How does a small protein hold on to a surface that mixes greasy side chains, charged arginines and exposed backbone? Burying the greasy parts is favorable, but any polar group buried with them gives up its water and needs a new partner. That is the problem posed by this site on a STAS domain-containing protein from Mycobacteriaceae, and the candidate is a helical minibinder of 74 residues. Every structure and binding outcome here is a computed prediction, not a laboratory measurement.

Target sequence: MLTTSASSLAARGPVTECHGVQLRAQLRSLAVLVEVTGRVGDANRTLVTNHVRRFALVGGALVLDLREAGGIDDAFTSGLSPVAELTLVLDQARQESLTSDGPRVVGSVGEAMRGIAGRLAARRALVELSA

Starting binder: SEAAEFAMIDDSPLQWAHDQFVEQFPDLRPDLERMRRRFSALELFRAYKRLVAALAEGPEAVRRELKRILREKQ

The two are predicted to dock like this:
Amino acid sequence: MLTTSASSLAARGPVTECHGVQLRAQLRSLAVLVEVTGRVGDANRTLVTNHVRRFALVGGALVLDLREAGGIDDAFTSGLSPVAELTLVLDQARQESLTSDGPRVVGSVGEAMRGIAGRLAARRALVELSA
Amino acid sequence: SEAAEFAMIDDSPLQWAHDQFVEQFPDLRPDLERMRRRFSALELFRAYKRLVAALAEGPEAVRRELKRILREKQ
């Protein structure tokens, strides 16, 4: 695919460029979906996690699609600990490199959204029982 | 707190939220544009949080909530 844009940030519109990492955020019915491309490292980790957290402030649940991102480790995920309803999308091998205490990790965006929907339905059912 | 959360927001997430709702609810564009012009940044932040919560309930909830938000500003 050829692009005529001289600047990747300007050509992508609302996409945020964080020193070699692109964040493309989309508001979905149950969550903000943030797609991450590029490699996270010591030089850009704080910038990336700060931008991700800012999208979470507007929305409720956050799905972070990391399947095209590099450098995803516990240092990265610890920077996202303030995000209350966080789901990461990673392939299985990369899921195993993260601690079991960290955020919820699934293999696809669809699985993430179904999980969020299920938890929302459970919360609504609990509220109805306590009424 | 909400004020502490707002202090962490620049204009880009507010613009992003506007663009997302206009894209998904083109029929609401005039009301969304009116909201953006009439509301302070803090009011917009609060309004978008309400609209996002409504979106989880369904698209008609979004429409009702936007009308309510605009009536409250009067």
């Amino acid at each position: 695919m050829l692009t005529t844009s001289a600047s990747s940030l300007a050509a992508r519109g609302p996409v945020t460029e964080c020193h070699g990492v692109q964040l493309r955020a989309q508001l979905r019915s149950l969550a903000v979906l943030v797609e991450v491309t590029g490699r996270v490292g010591d030089a850009n980790r704080t910038l990336v996690t700060n931008h991700v957290r800012r999208f979470a402030l507007v929305g409720g649940a956050l799905v972070l699609d990391l399947r095209e991102a590099g450098g995803i480790d516990d240092a990265f995920t610890s920077g996202l600990s303030p995000v209350a309803e966080l789901t990461l999308v990673l392939d299985q091998a990369r899921q195993e490199s993260l601690t079991s205490d960290g955020p919820r990790v699934v293999g696809s965006v669809g699985e993430a959204m179904r999980g969020i929907a299920g938890r929302l339905a459970a919360r609504r059912a609990l509220v109805e029982l306590s009424a | 707190s909400e004020a502490a959360e707002f202090a962490m927001i620049d204009d880009s997430p507010l613009q992003w939220a506007h663009d997302q709702f206009v894209e998904q609810f083109p029929d609401l564009r005039p009301d969304l544009e009116r909201m953006r012009r009439r509301f302070s940044a803090l009011e917009l932040f609060r309004a978008y949080k309400r609209l996002v919560a409504a979106l989880a309930e369904g698209p008609e909830a979004v429409r009702r909530e936007l009308k309510r938000i605009l009536r409250e500003k009067q």

Each trial makes substitutions in the incumbent, the best binder so far, and is judged against it.

## Trial 1: Tyr48 and Glu57

What do Y48F and E57Q do to the predicted strength of the complex? They weaken it greatly, and the starting design remains the incumbent.

In the binder's fourth helix, Tyr48 only grazes target Val58, and Glu57 only grazes target Arg124. The substitutions remove a hydroxyl and a negative charge, and the variant can no longer be placed reliably on the target. Such light contacts do not explain so large a loss.

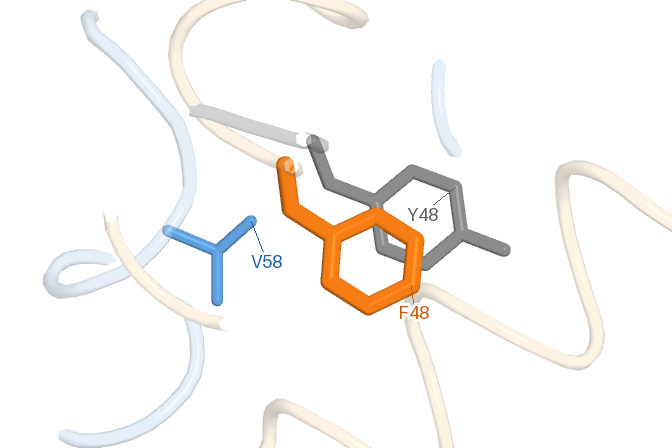
Y48F beside target Val58, with the old side chain in gray, the new one in orange and target residues in blue. Only one of the repeated predictions is pictured each time, with dashes for its possible hydrogen bonds; some don't hold up in repeat predictions, and the text doesn't count them.

## Trial 2: Ile9 and Val52

Do I9N and V52I improve predicted binding? No, they make it far worse, and both are dropped.

Binder Ile9, in a loop, rests against target Leu57, while Val52 in the fourth helix fits against target Leu27, Val58 and Gly59. The variant has no dependable binding position. Asparagine may be too polar for the leucine, or isoleucine too bulky for its space.

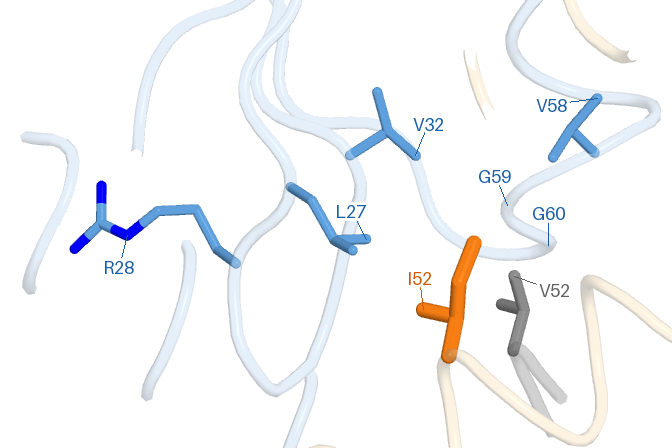
V52I with target Leu27, Arg28, Val32, Val58, Gly59 and Gly60.

## Trial 3: Glu5 and Lys49

In the model, do E5Q and K49I tighten or loosen the complex? They loosen it sharply, so the incumbent stands.

Glu5, in the binder's first helix, lies against target Leu57, and Lys49 in the fourth brushes target Leu57 and Val58. With both charges gone, the model cannot settle on an arrangement. The old contacts do not reveal which change is responsible.

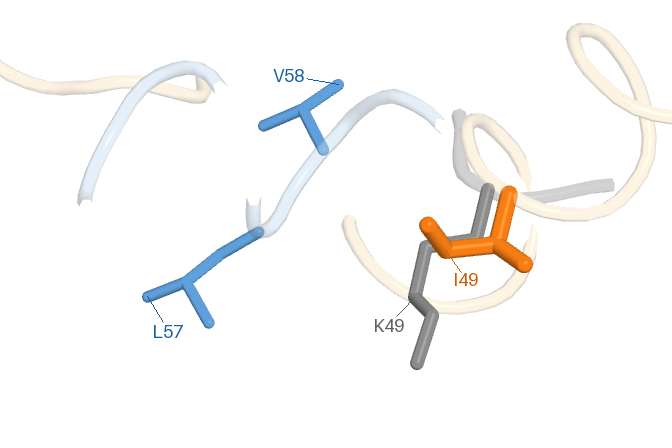
K49I, overlaid on the earlier design's pose, with target Leu57 and Val58.

## Trial 4: Trp16 and Glu57

Should W16L with E57R be avoided? Yes, predicted binding drops steeply, and neither is kept.

Trp16, in the binder's second helix, covers target Ala25, Gln26, Leu27, Val32 and Phe55 and hydrogen-bonds to the Ala25 backbone. Leucine has neither the broad ring nor its NH donor. Meanwhile, E57R puts a positive charge near target Arg124. Either could explain why no trustworthy complex emerges.

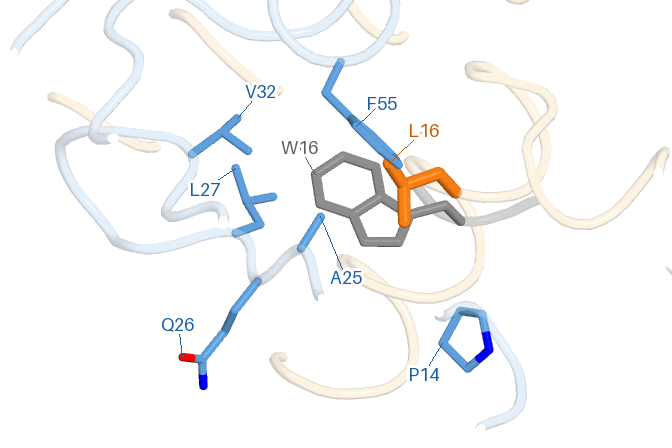
W16L, overlaid on the earlier design's pose, with target Pro14, Ala25, Gln26, Leu27, Val32 and Phe55.

## Trial 5: Pro13 and Phe45

What do P13A and F45W do to the modelled complex? They strengthen it, and this variant becomes the incumbent.

Binder position 13, in the second helix, just reaches target Arg54 as either proline or alanine. In the fourth helix, Phe45 leans on target Leu57, whereas Trp45 hydrogen-bonds to that residue's backbone. Tryptophan's ring NH offers a donor that phenylalanine lacks, a plausible source of the gain, though Ala13 may also contribute.

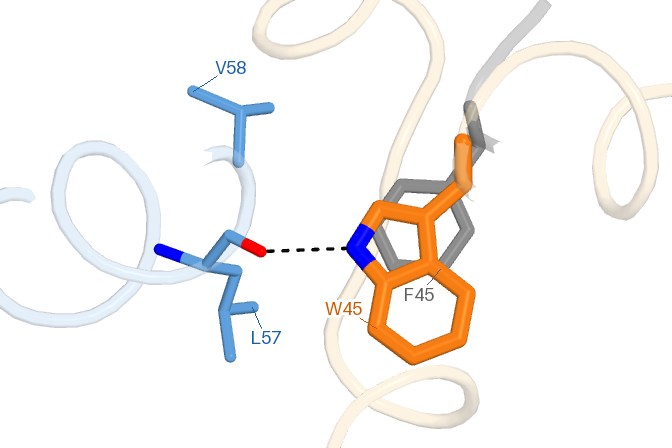
F45W with target Leu57 and Val58.

## Trial 6: Asp10 and Glu23

Do D10F and E23I improve computed binding? No, they make it worse, and both are discarded.

The binder's loop residue Asp10 forms a salt bridge with target Arg54, while Phe10 merely skims target Leu57. In the second helix, Ile23 loses the faint contact of Glu23 with target Arg12. Nearby, binder Glu5 and Ile9 leave target Leu57, Ile9 shifts to Arg54, and Met8 loses its backbone hydrogen bond to Arg54. This wider rearrangement may cost more than the lost charges themselves.

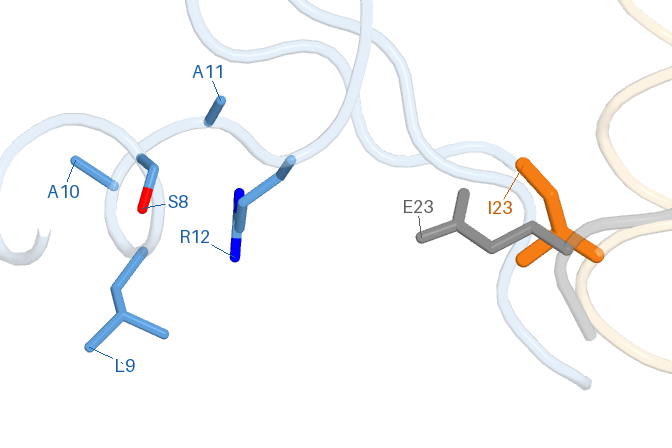
E23I with target Ser8, Leu9, Ala10, Ala11 and Arg12.

## Trial 7: Val52 and Leu55

Do V52T and L55Y tighten or loosen the predicted complex? They tighten it greatly, and both enter the incumbent.

Both sit in the binder's fourth helix. Thr52 gives up valine's contact with target Leu27, stays against Val58 and Gly59, and adds a hydrogen bond to the Val58 backbone. Tyr55 keeps leucine's contacts with target Leu27 and Ser29 and extends to Arg28. A valine-sized residue with a hydroxyl seems to suit the exposed backbone, and a broad ring the end of the strand, but their shares cannot be separated.

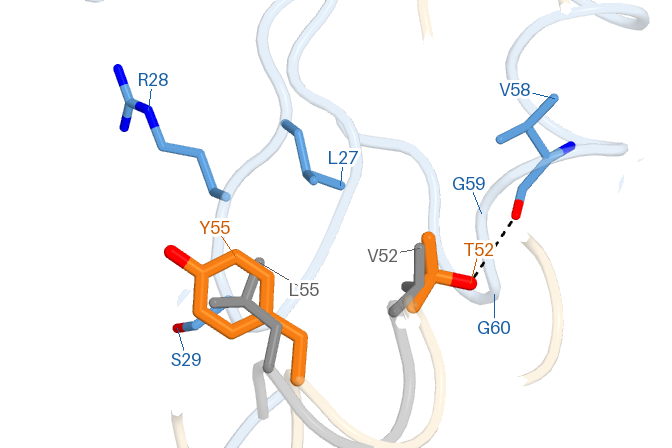
V52T and L55Y with target Leu27, Arg28, Ser29, Val58, Gly59 and Gly60.

## Trial 8: Glu23 and Lys49

Should E23D with K49R be avoided? Not necessarily; the pair is predicted to be neutral, and the incumbent stays.

Binder Glu23 here brushes target Ala10 and Ala11, and the shorter Asp23 makes no lasting contact. Arg49 touches target Leu57 and Val58 as lightly as lysine does. Both substitutions preserve charge at the fringe of the interface, which probably explains the tolerance.

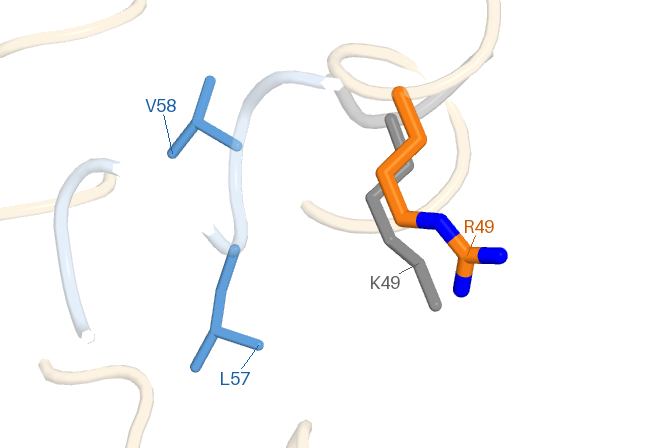
K49R with target Leu57 and Val58.

## Trial 9: Gln24 and Arg68

What do Q24N and R68K do to predicted binding? Nothing notable, and they are not adopted.

In the binder's second helix, Asn24 keeps the hydrogen bond that Gln24 makes to the backbone of target Leu27, so the shorter amide evidently still reaches. Binder Trp16 loses touch with Leu27. Position 68, in the fifth helix, has no consistent target contact with either side chain.

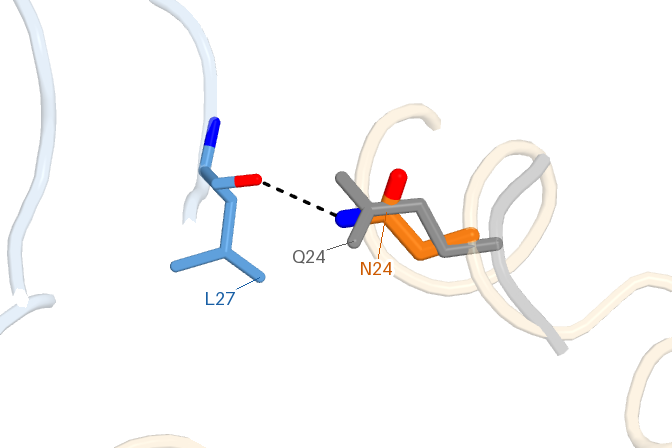
Q24N with target Leu27.

## Trial 10: Met8 and Glu23

Do M8I and E23D improve modelled binding? No, it becomes far worse, and the incumbent is unchanged.

Met8, in the binder's first helix, lies along target Asn50, Arg53 and Leu57. Ile8 keeps the backbone hydrogen bond to target Arg54 and the contacts with Arg53 and Leu57, but misses Asn50. Asp23 again makes no lasting contact. Since E23D is tolerated in trial 8, suspicion falls on isoleucine, which is shorter than methionine, branched and less adaptable.

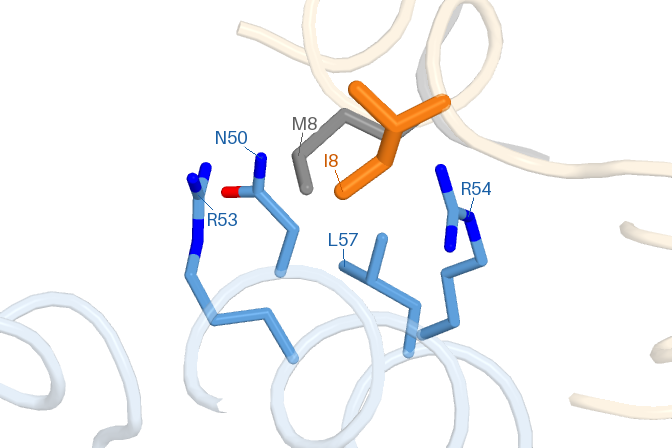
M8I with target Asn50, Arg53, Arg54 and Leu57.

## Trial 11: Gln24 and Tyr55

In the model, do Q24N and Y55K tighten or loosen the complex? They loosen it severely, and the variant is set aside.

Binder Lys55 reaches target Leu27 and Ser29 but loses tyrosine's contact with Arg28. Asn24 now only grazes target Leu27, and Thr52 no longer nestles against target Val58. Q24N is tolerated in trial 9, so lysine is the likelier cause: it replaces a flat ring with a flexible positive chain beside an arginine.

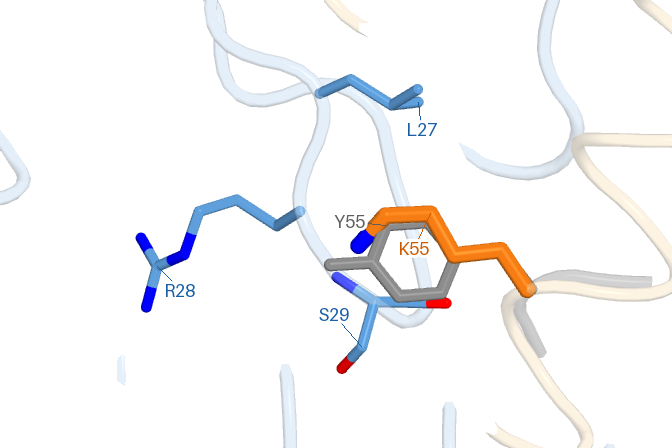
Y55K with target Leu27, Arg28 and Ser29.

## Trial 12: Gln24 and Pro59

Should Q24N with P59A be avoided? Not necessarily; computed binding is about the same, and the incumbent holds.

Binder Asn24 keeps the hydrogen bond to the target Leu27 backbone, and Thr52 gains contact with Leu27 as Trp16 loses it. Position 59, in the fifth helix, stays clear of the target before and after. The interface appears to trade contacts with little net effect.

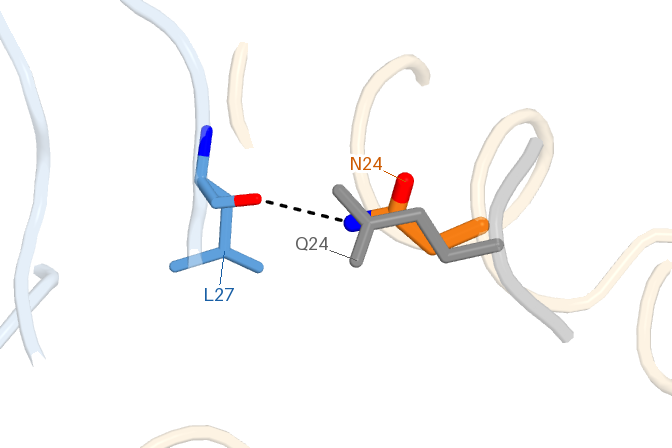
Q24N beside target Leu27.

## Trial 13: Lys49 and Tyr55

What do K49F and Y55V do to the predicted complex? They weaken it drastically, and neither is retained.

Binder Lys49 lightly touches target Leu57 and Val58, while Tyr55 spans target Leu27, Arg28 and Ser29. The variant's placement is uncertain. Valine is probably too short to cover that span. Position 49 may also prefer a positive charge, since arginine is tolerated and both hydrophobic replacements appear in poor variants.

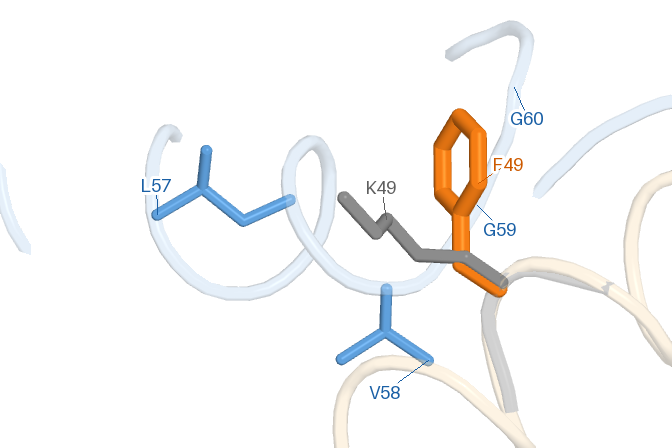
K49F, overlaid on the earlier design's pose, with target Leu57, Val58, Gly59 and Gly60.

## Trial 14: Trp45 and Tyr48

Do W45I and Y48L improve predicted binding? No, it is much worse, and both are rejected.

Isoleucine cannot supply the hydrogen bond from binder Trp45 to the target Leu57 backbone, and leucine removes the Tyr48 ring near target Val58. The model finds no convincing complex. Losing both aromatics may also unsettle the packing of the binder's fourth helix.

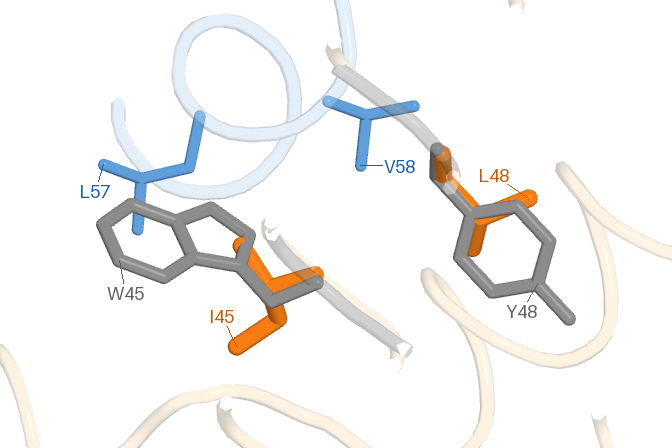
W45I and Y48L with target Leu57 and Val58.

## Trial 15: Glu5 and Gln24

Do E5D and Q24N tighten or loosen the modelled complex? They tighten it, giving a new incumbent.

Binder Asp5 rests on target Leu57 as glutamate does, Asn24 preserves the hydrogen bond to the target Leu27 backbone, and Trp16 again loses contact with Leu27. These contacts do not explain the gain. The neutral results with Q24N in trials 9 and 12 hint at Asp5, but it is not tested alone.

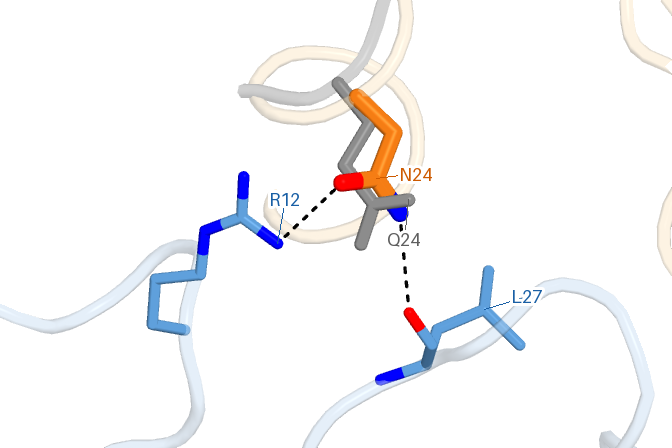
Q24N with target Arg12 and Leu27.

## Trial 16: Ile9 and Phe21

Should I9L with F21E be avoided? Yes, expected binding falls sharply, and the incumbent remains.

Binder Ile9 meets target Leu57, and Phe21 in the second helix meets target Leu27. No reliable arrangement survives the substitutions. A carboxylate against a leucine is the more obvious liability, although both replacements of Ile9 occur in poor variants, so its shape may matter too.

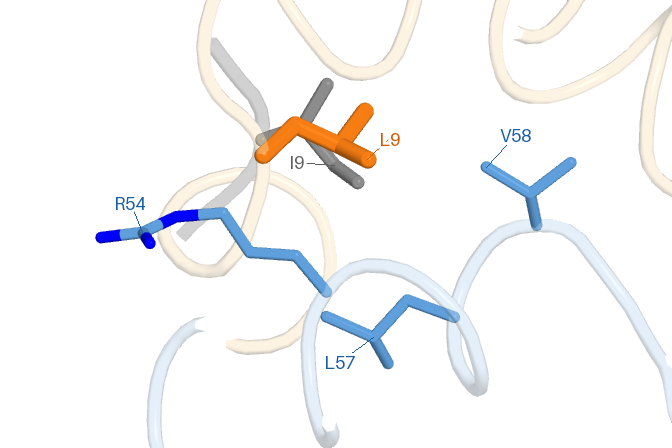
I9L, overlaid on the earlier design's pose, with target Arg54, Leu57 and Val58.

## Trial 17: Asp10 and Asp19

What do D10N and D19E do to predicted binding strength? Nothing notable, so they are not carried forward.

Binder Asn10 gives up the salt bridge and keeps only a glancing contact with target Arg54. Position 19, in the second helix, has no persistent contact either way. The salt bridge thus appears dispensable, which suggests that its loss alone does not account for trial 6.

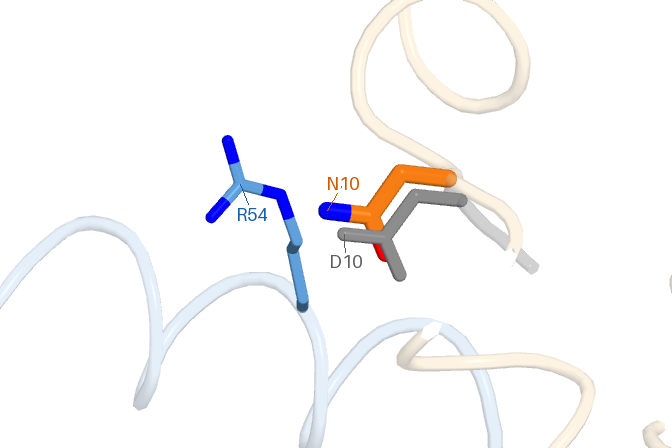
D10N with target Arg54.

## What the target wants

The best design is the incumbent from trial 15, carrying E5D, P13A, Q24N, F45W, V52T and L55Y. It is predicted to bind far better than the start, with a confidently modelled interface.

Final binder: SEAADFAMIDDSALQWAHDQFVENFPDLRPDLERMRRRFSALELWRAYKRLTAAYAEGPEAVRRELKRILREKQ

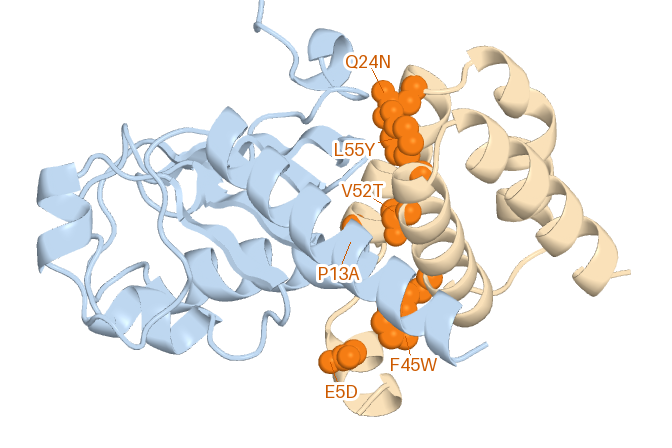
The whole final complex, with the target pale blue, the binder pale orange and side chains that differ from the start as orange spheres.

The predictions favor covering the target's hydrophobic residues while hydrogen-bonding to the backbone beside them, though paired substitutions leave each individual role an inference. Along the target strand around Leu27, they favor binder Trp16 for its ring and donor, Phe21 for nonpolar contact, amides at 20 and 24 for the backbone, and Tyr55 for its reach to Arg28 and Ser29. Along the target helix bearing Leu57 and Val58, they favor a long, flexible Met8, a hydrophobic Ile9, Asp5, and hydrogen-bonding Trp45 and Thr52, with Tyr48 and a positive residue at 49 alongside.

Binder Asp10, Glu23 and Glu57 pair with target Arg54, Arg12 and Arg124 in the final model, although positions 10 and 23 tolerate conservative changes. The predictions argue against replacing the interface aromatics with smaller or charged residues, putting isoleucine at 8 or 52, removing the negative charge at 57, and making the charged rim greasy.